Scientist: A phenylalanine sits on a loop in this site, while the residues around it lie on helices. The target is an HPt domain-containing protein from Eggerthia catenaformis.

Target sequence: MNKYEQHGINYQEAMNRFFQDEDLYVSFLKKFPNDPSYNELIHALNKHDFVHAFEAAHKLKGVTGNLSLKTLYSNVCILVEELRCQNNTDYDRLMKPITSSYLKIIDFIHTL

Starting minibinder, 63 residues: MSPEERAFIRRLLARLRAAKPGSPEQARLVERLQQLGFELLGVEKDSPEGKEYMREIDEAAAQ

Co-folded model of the target and the binder:
């Protein structure tokens, strides 16, 4: 299993999306730590601002999907649906796997 | 946007121009281009660059 798959990336999907150009994919991947959506999501949830939390989670879903960050994407998808439906749920519990996979991806990107 | 990023966007626009009008592929390419430009590459939607980017997408989808 290559290093990307070990860190929750769908490598085949990423290569399909980036025309088999790994260097190009890495250049886009290195922009991910600068994307503000995760921090906006944390901030909005801390304020119980669920409208802005949904907006931030939706943006994070889009970015993680485009970069084929499959583990983080899957975790964010669950949160997006709970926010979309305005469910009274334990968002802190849903955020634990999101934060864990987010930090794992950030650490991995920094090795590149 | 770097020259490499612009070249990548041009390849996606070419795929969008080739997509069957009204197809799920066309819709996915439009959504992907918007997310890449506005979310990942940080193009401001209301800026002159963002408006031009939307025009490029709309033109490619119309072919």
């Amino acid at each position: 299993m290559n290093k990307y798959e070990q860190h929750g990336i769908n490598y085949q999907e990423a290569m399909n999306r980036f025309f088999q150009d790994e260097d190009l994919y890495v250049s886009f991947l290195k922009k991910f730590p600068n994307d503000p959506s995760y921090n906006e999501l944390i901030h909005a949830l801390n304020k119980h601002d669920f409208v802005h939390a949904f907006e931030a989670a939706h943006k994070l879903k889009g970015v993680t999907g485009n970069l084929s960050l499959k583990t983080l994407y899957s975790n964010v998808c669950i949160l997006v649906e709970e926010l979309r439906c305005q469910n009274n749920t334990d968002y802190d519990r849903l955020m634990k796997p999101i934060t864990s996979s987010y930090l794992k991806i950030i650490d991995f990107i920094h090795t590149l | 946007m770097s020259p490499e990023e612009r070249a990548f966007i041009r390849r996606l626009l070419a795929r969008l121009r080739a997509a069957k009008p009204g197809s799920p592929e066309q819709a996915r390419l439009v959504e992907r281009l918007q997310q890449l430009g506005f979310e990942l590459l940080g193009v401001e939607k209301d800026s002159p660059e963002g408006k031009e980017y939307m025009r490029e997408i709309d033109e490619a989808a119309a072919q």

How do they meet?

Colleague: All the structures and outcomes here are computed predictions, untested by experiment. That loop residue is target F19, and F8, R11, L12 and R15 of binder helix 1 gather around it. Binder helix 2 lies against target R17, F28, K31 and the stretch from K59 to L67.

Scientist: What does Q35->D do in binder helix 2?

Colleague: It is predicted to boost binding, so it enters the parent, the best design so far. Like glutamine, aspartate touches target G62 and hydrogen-bonds to target N66. The shorter side chain may hold that bond with less freedom to lose. Binder E5 also gains packing against target K31.

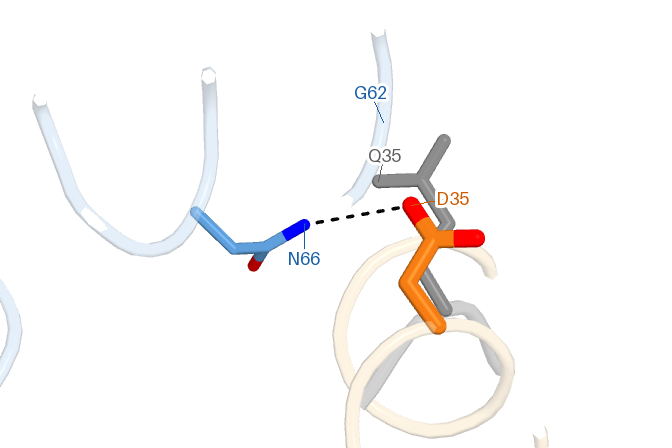
Q35->D near target G62 and N66, with the old side chain gray, the new one orange and target residues blue. Only one of the repeated predictions is pictured each time, with dashes for its possible hydrogen bonds; the description keeps to bonds found in a majority of the models.

Scientist: And R11->F, in helix 1?

Colleague: That is predicted to bind far more weakly. Phenylalanine still meets target F19, but binder L12 and R15 lose touch with it, and binder E5 stops packing against target K31. The new ring may crowd its neighbours.

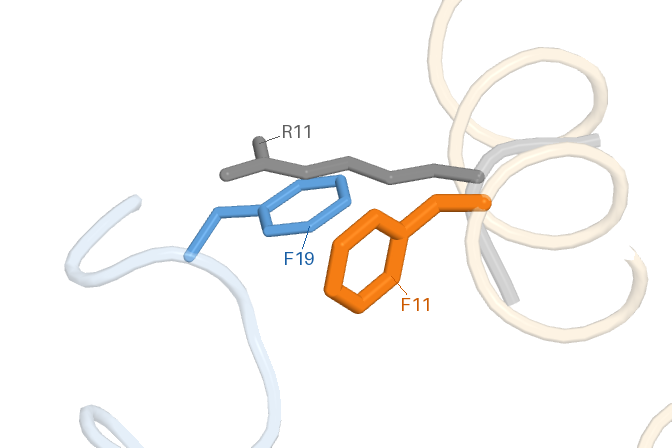
R11->F beside target F19.

Scientist: What about L12->F next door?

Colleague: It is predicted to be strongly deleterious. Leucine rests on target F19, whereas the ring finds no stable partner. Binder R15 gains a hydrogen bond to the target's N16 backbone, but binder R32 and D35 lose theirs to target R17 and N66.

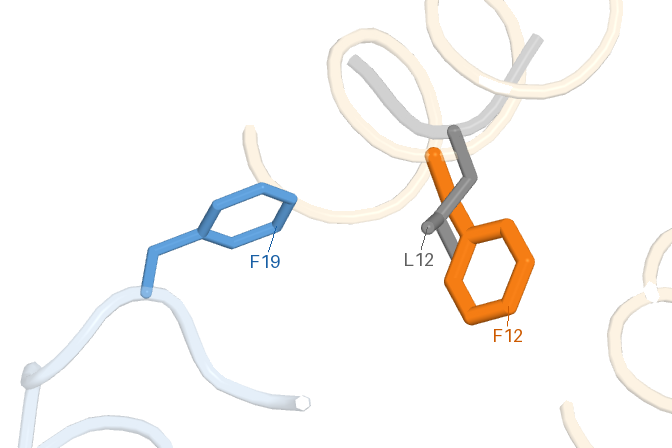
L12->F beside target F19.

Scientist: How does R11->I fare?

Colleague: It is predicted to diminish binding sharply. Isoleucine keeps the contact with target F19, while binder E5 and L40 stop packing against target K31. Its branched shape also suits a helix less well.

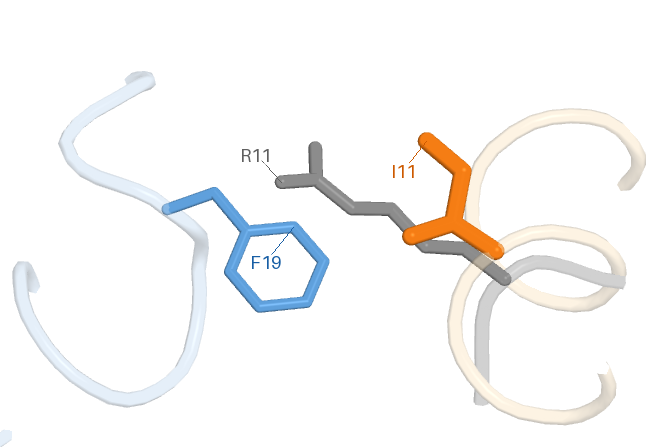
R11->I beside target F19.

Scientist: And the unbranched R11->M?

Colleague: Much weaker binding is predicted again. Methionine reaches target F19, and only binder E5's packing on target K31 disappears, which hardly explains so large a drop. All three hydrophobic replacements remove arginine's charge, so I infer that a charged tip matters here.

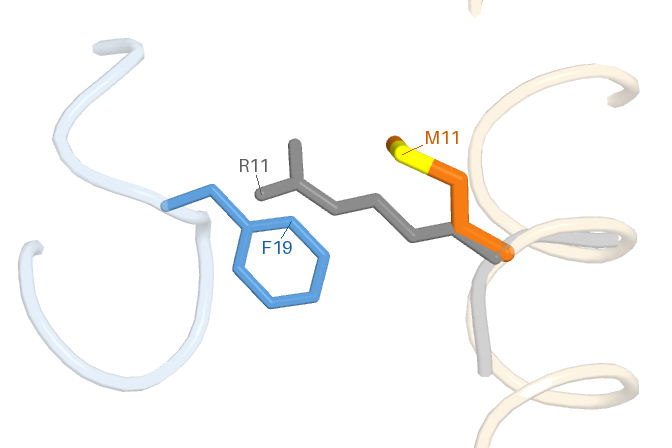
R11->M beside target F19.

Scientist: This round combines L12->M, L40->W and L41->R. What happens?

Colleague: Together they are predicted to be highly deleterious, and the binder cannot be placed reliably. In the parent, L12 touches target F19, and both helix 2 leucines lie against target F28 and K31. Tryptophan may be too bulky and arginine may repel the lysine, but the effects cannot be separated.

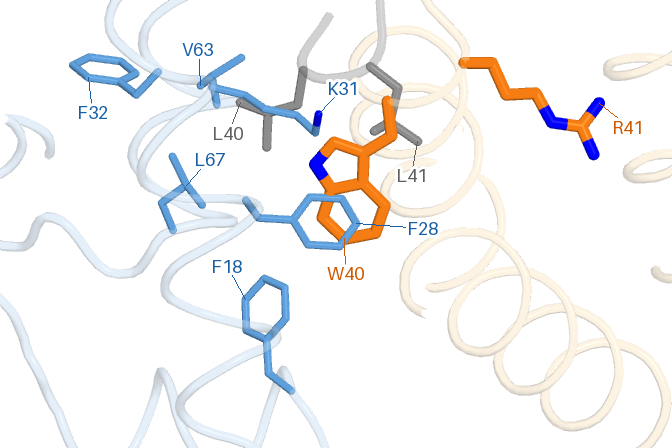
L40->W and L41->R laid onto the parent's pose, near target F28, K31, V63 and L67.

Scientist: What of E4->Q, E39->D and L41->Q?

Colleague: This variant is predicted to bind more weakly. Binder position 4 only grazes target L24 either way, and D39 retains target K59 and V63. Binder Q41 keeps target K31 but loses F28, and binder L12 leaves target F19. Lost hydrophobic packing is a plausible cause.

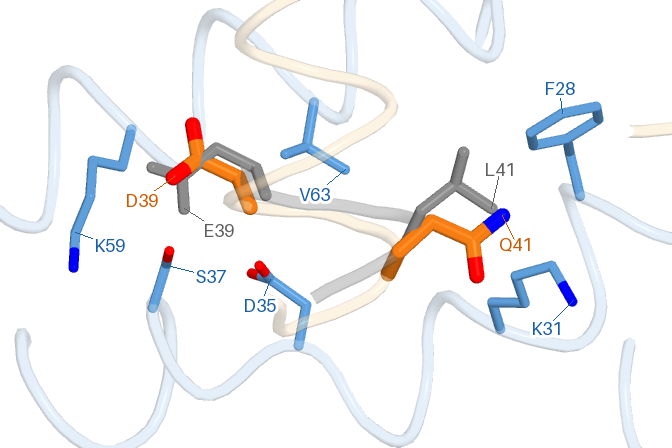
E39->D and L41->Q near target F28, K31, K59 and V63.

Scientist: And R11->K, R32->L and K51->R together?

Colleague: They are predicted to be beneficial, and all three join the parent. Binder K11 keeps the charge and the contact with target F19, while position 51, in helix 3, makes no lasting contact. Binder R32 hydrogen-bonds to the backbone of target R17 but puts two positive charges close together. Leucine gives up the bond, removes the repulsion and packs against target R17 and N66. Binder R15 also gains a bond to the target's N16 backbone. Relieving the repulsion may help, though no edit is tested alone.

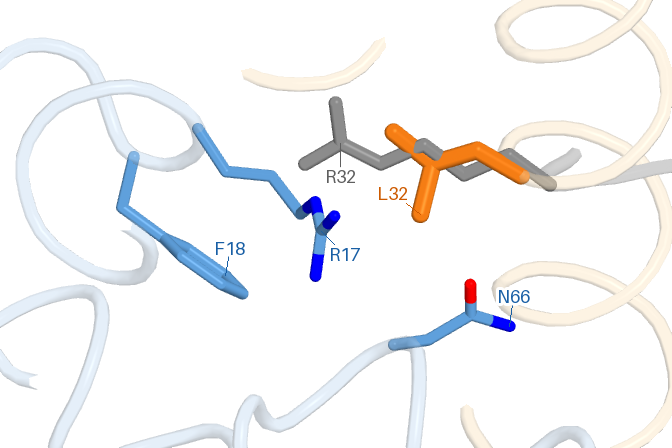
R32->L near target R17, F18 and N66.

Scientist: What comes of F8->Y, D35->E and L40->D?

Colleague: They are predicted to diminish binding greatly, leaving no trustworthy pose. The parent's F8 nestles among target F18, F19, L24 and F28, its D35 bonds to target N66, and its L40 covers target F28, V63 and L67. A hydroxyl or a charge could be costly in those greasy patches.

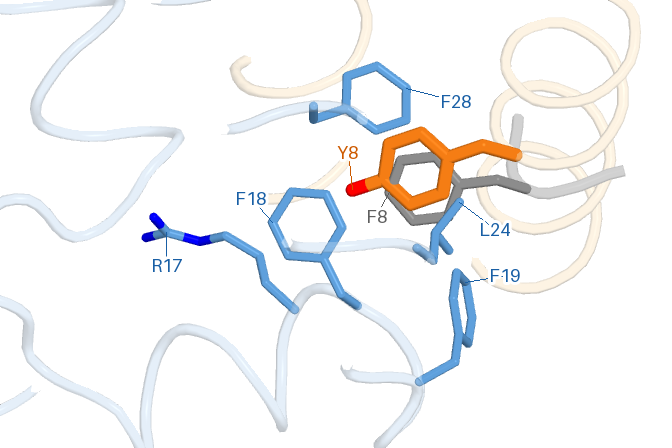
F8->Y near target F18, F19, L24 and F28.

Scientist: Suppose F8->Y comes with E5->A and L12->F?

Colleague: The prediction is far weaker binding. Binder A5 loses the salt bridge to target K31 and the contact with target F28. Binder Y8 keeps target L24 and F28 but loses F18 and F19, while binder F12 spreads across that whole cluster. The rings may compete for one space.

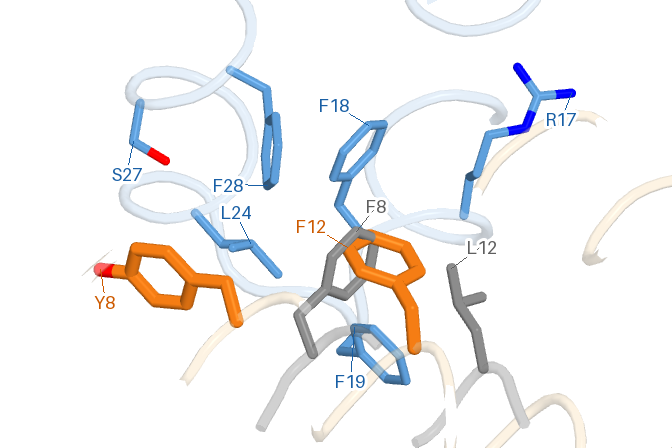
F8->Y and L12->F near target F18, F19, L24 and F28.

Scientist: How about L41->Y alone?

Colleague: It is predicted to be severely deleterious, with no dependable placement of the binder. Leucine fits against target F28 and K31, and a long, rigid ring presumably does not.

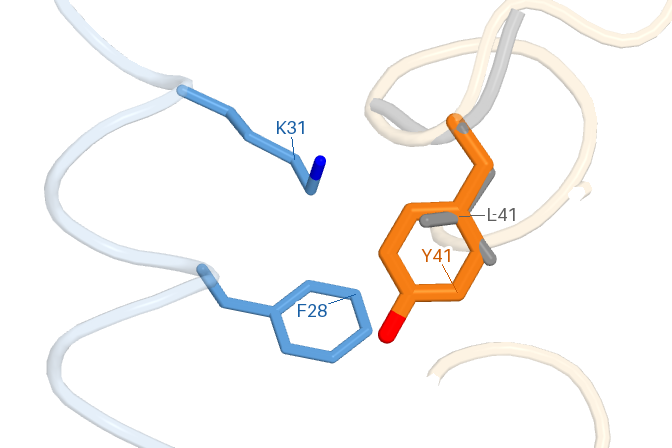
L41->Y laid onto the parent's pose, beside target F28 and K31.

Scientist: What does R15->A do?

Colleague: It is predicted to diminish binding. Arginine lies on target F19 and hydrogen-bonds to the target's N16 backbone, and alanine is too short for either. Binder L32 also loses target R17.

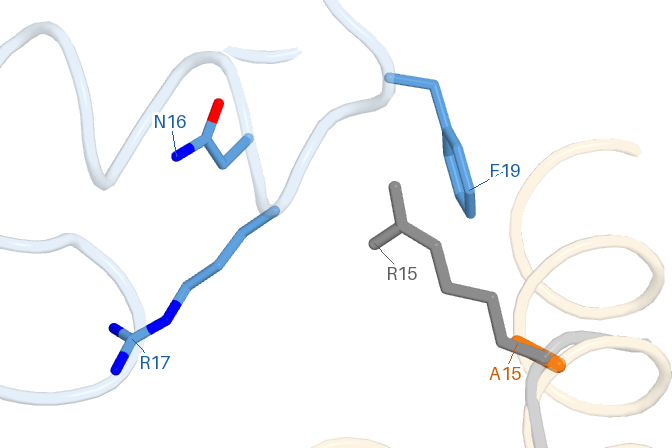
R15->A near target N16, R17 and F19.

Scientist: And E5->D?

Colleague: That design is predicted to bind much more weakly. The salt bridge to target K31 survives, but the packing on target F28 goes. The pose shifts, taking binder F8 off target F18 and F19, and binder K11 off F19 too. Glutamate's extra carbon seems to let the bridge form with helix 1 in place.

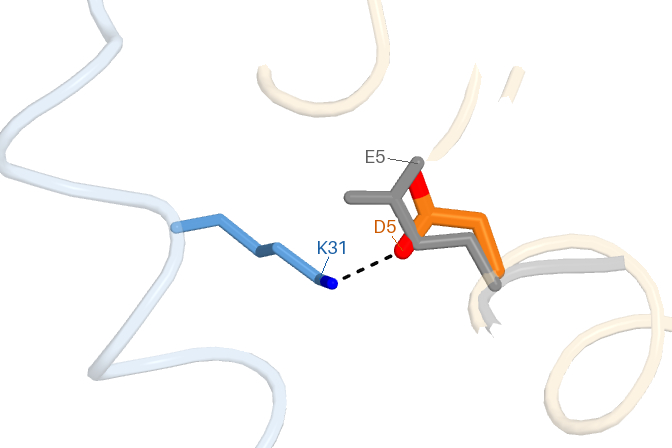
E5->D beside target K31, with the old binder laid onto the new pose.

Scientist: What about F8->A, K11->R and D35->S?

Colleague: Weaker binding is predicted, again with a shifted pose. Of the target's hydrophobic cluster, binder A8 keeps only F28. Binder R11 leaves target F19 for L24 and a salt bridge with D21, and binder S35 still bonds to target N66. Losing the ring may let the helix slide, though that edit is not isolated.

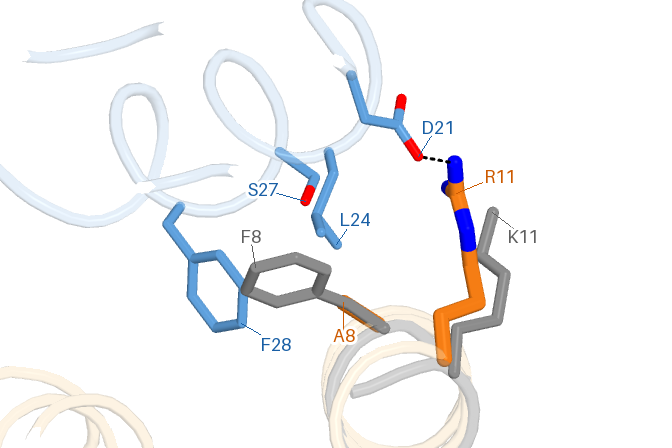
F8->A and K11->R near target D21, L24, S27 and F28, with the old binder laid onto the new pose.

Scientist: How does L12->F do on the current parent?

Colleague: It is predicted to diminish binding steeply. The ring now reaches target F18 and L24 as well as F19, so the contacts alone do not explain it. With or without the added packing, phenylalanine seems a poor fit here.

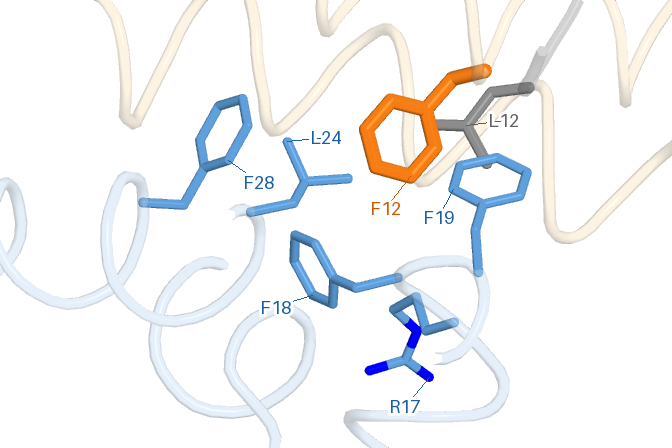
L12->F near target F18, F19 and L24.

Scientist: And E39->G in helix 2?

Colleague: It is predicted to bind more tightly and becomes the parent. Glutamate touches target V63 but sits close to the target's own D35, another negative charge. Glycine makes no stable contact, and binder L41 loses target K31. Removing the repulsion may outweigh the lost packing.

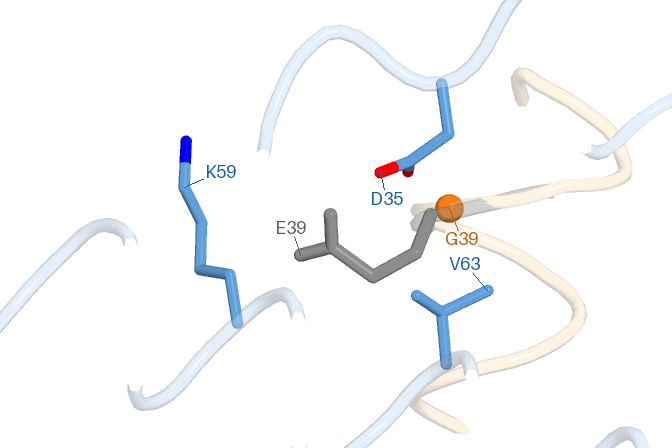
E39->G near target D35, K59 and V63.

Scientist: Which design is best overall?

Colleague: That one, carrying R11->K, R32->L, Q35->D, E39->G and K51->R. It is predicted to bind far more tightly than the start, with a confidently modelled interface.

Final sequence: MSPEERAFIRKLLARLRAAKPGSPEQARLVELLQDLGFGLLGVEKDSPEGREYMREIDEAAAQ

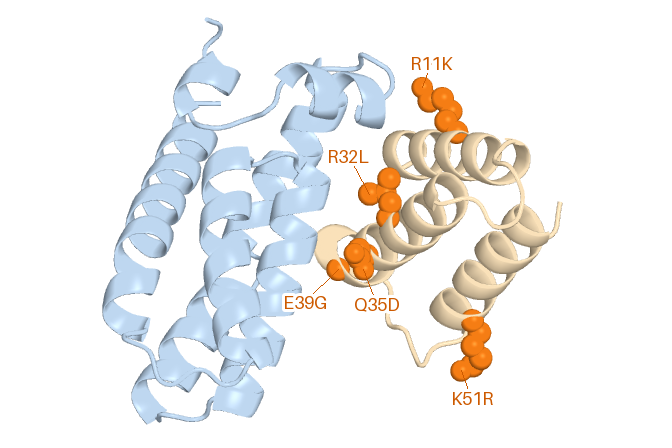
The final complex, with the target pale blue, the binder pale orange and side chains that differ from the start as orange spheres.

Scientist: So what does this target want from a binder?

Colleague: The predictions favor binder F8 in the cluster of target F18, F19, L24 and F28, with leucine at 12 and long, positive side chains at 11 and 15 around F19. Binder E5 should reach both target K31 and F28. On helix 2, they favor leucines at 36, 40 and 41 against target F28, and aspartate at 35 bonded to target N66.

They disfavor hydrophobic replacements at binder position 11, large rings at 12 or 41, and shorter side chains at 5 or 15. They also suggest avoiding like charges near target R17 and D35, where the best design has leucine at 32 and glycine at 39, even at the cost of a contact.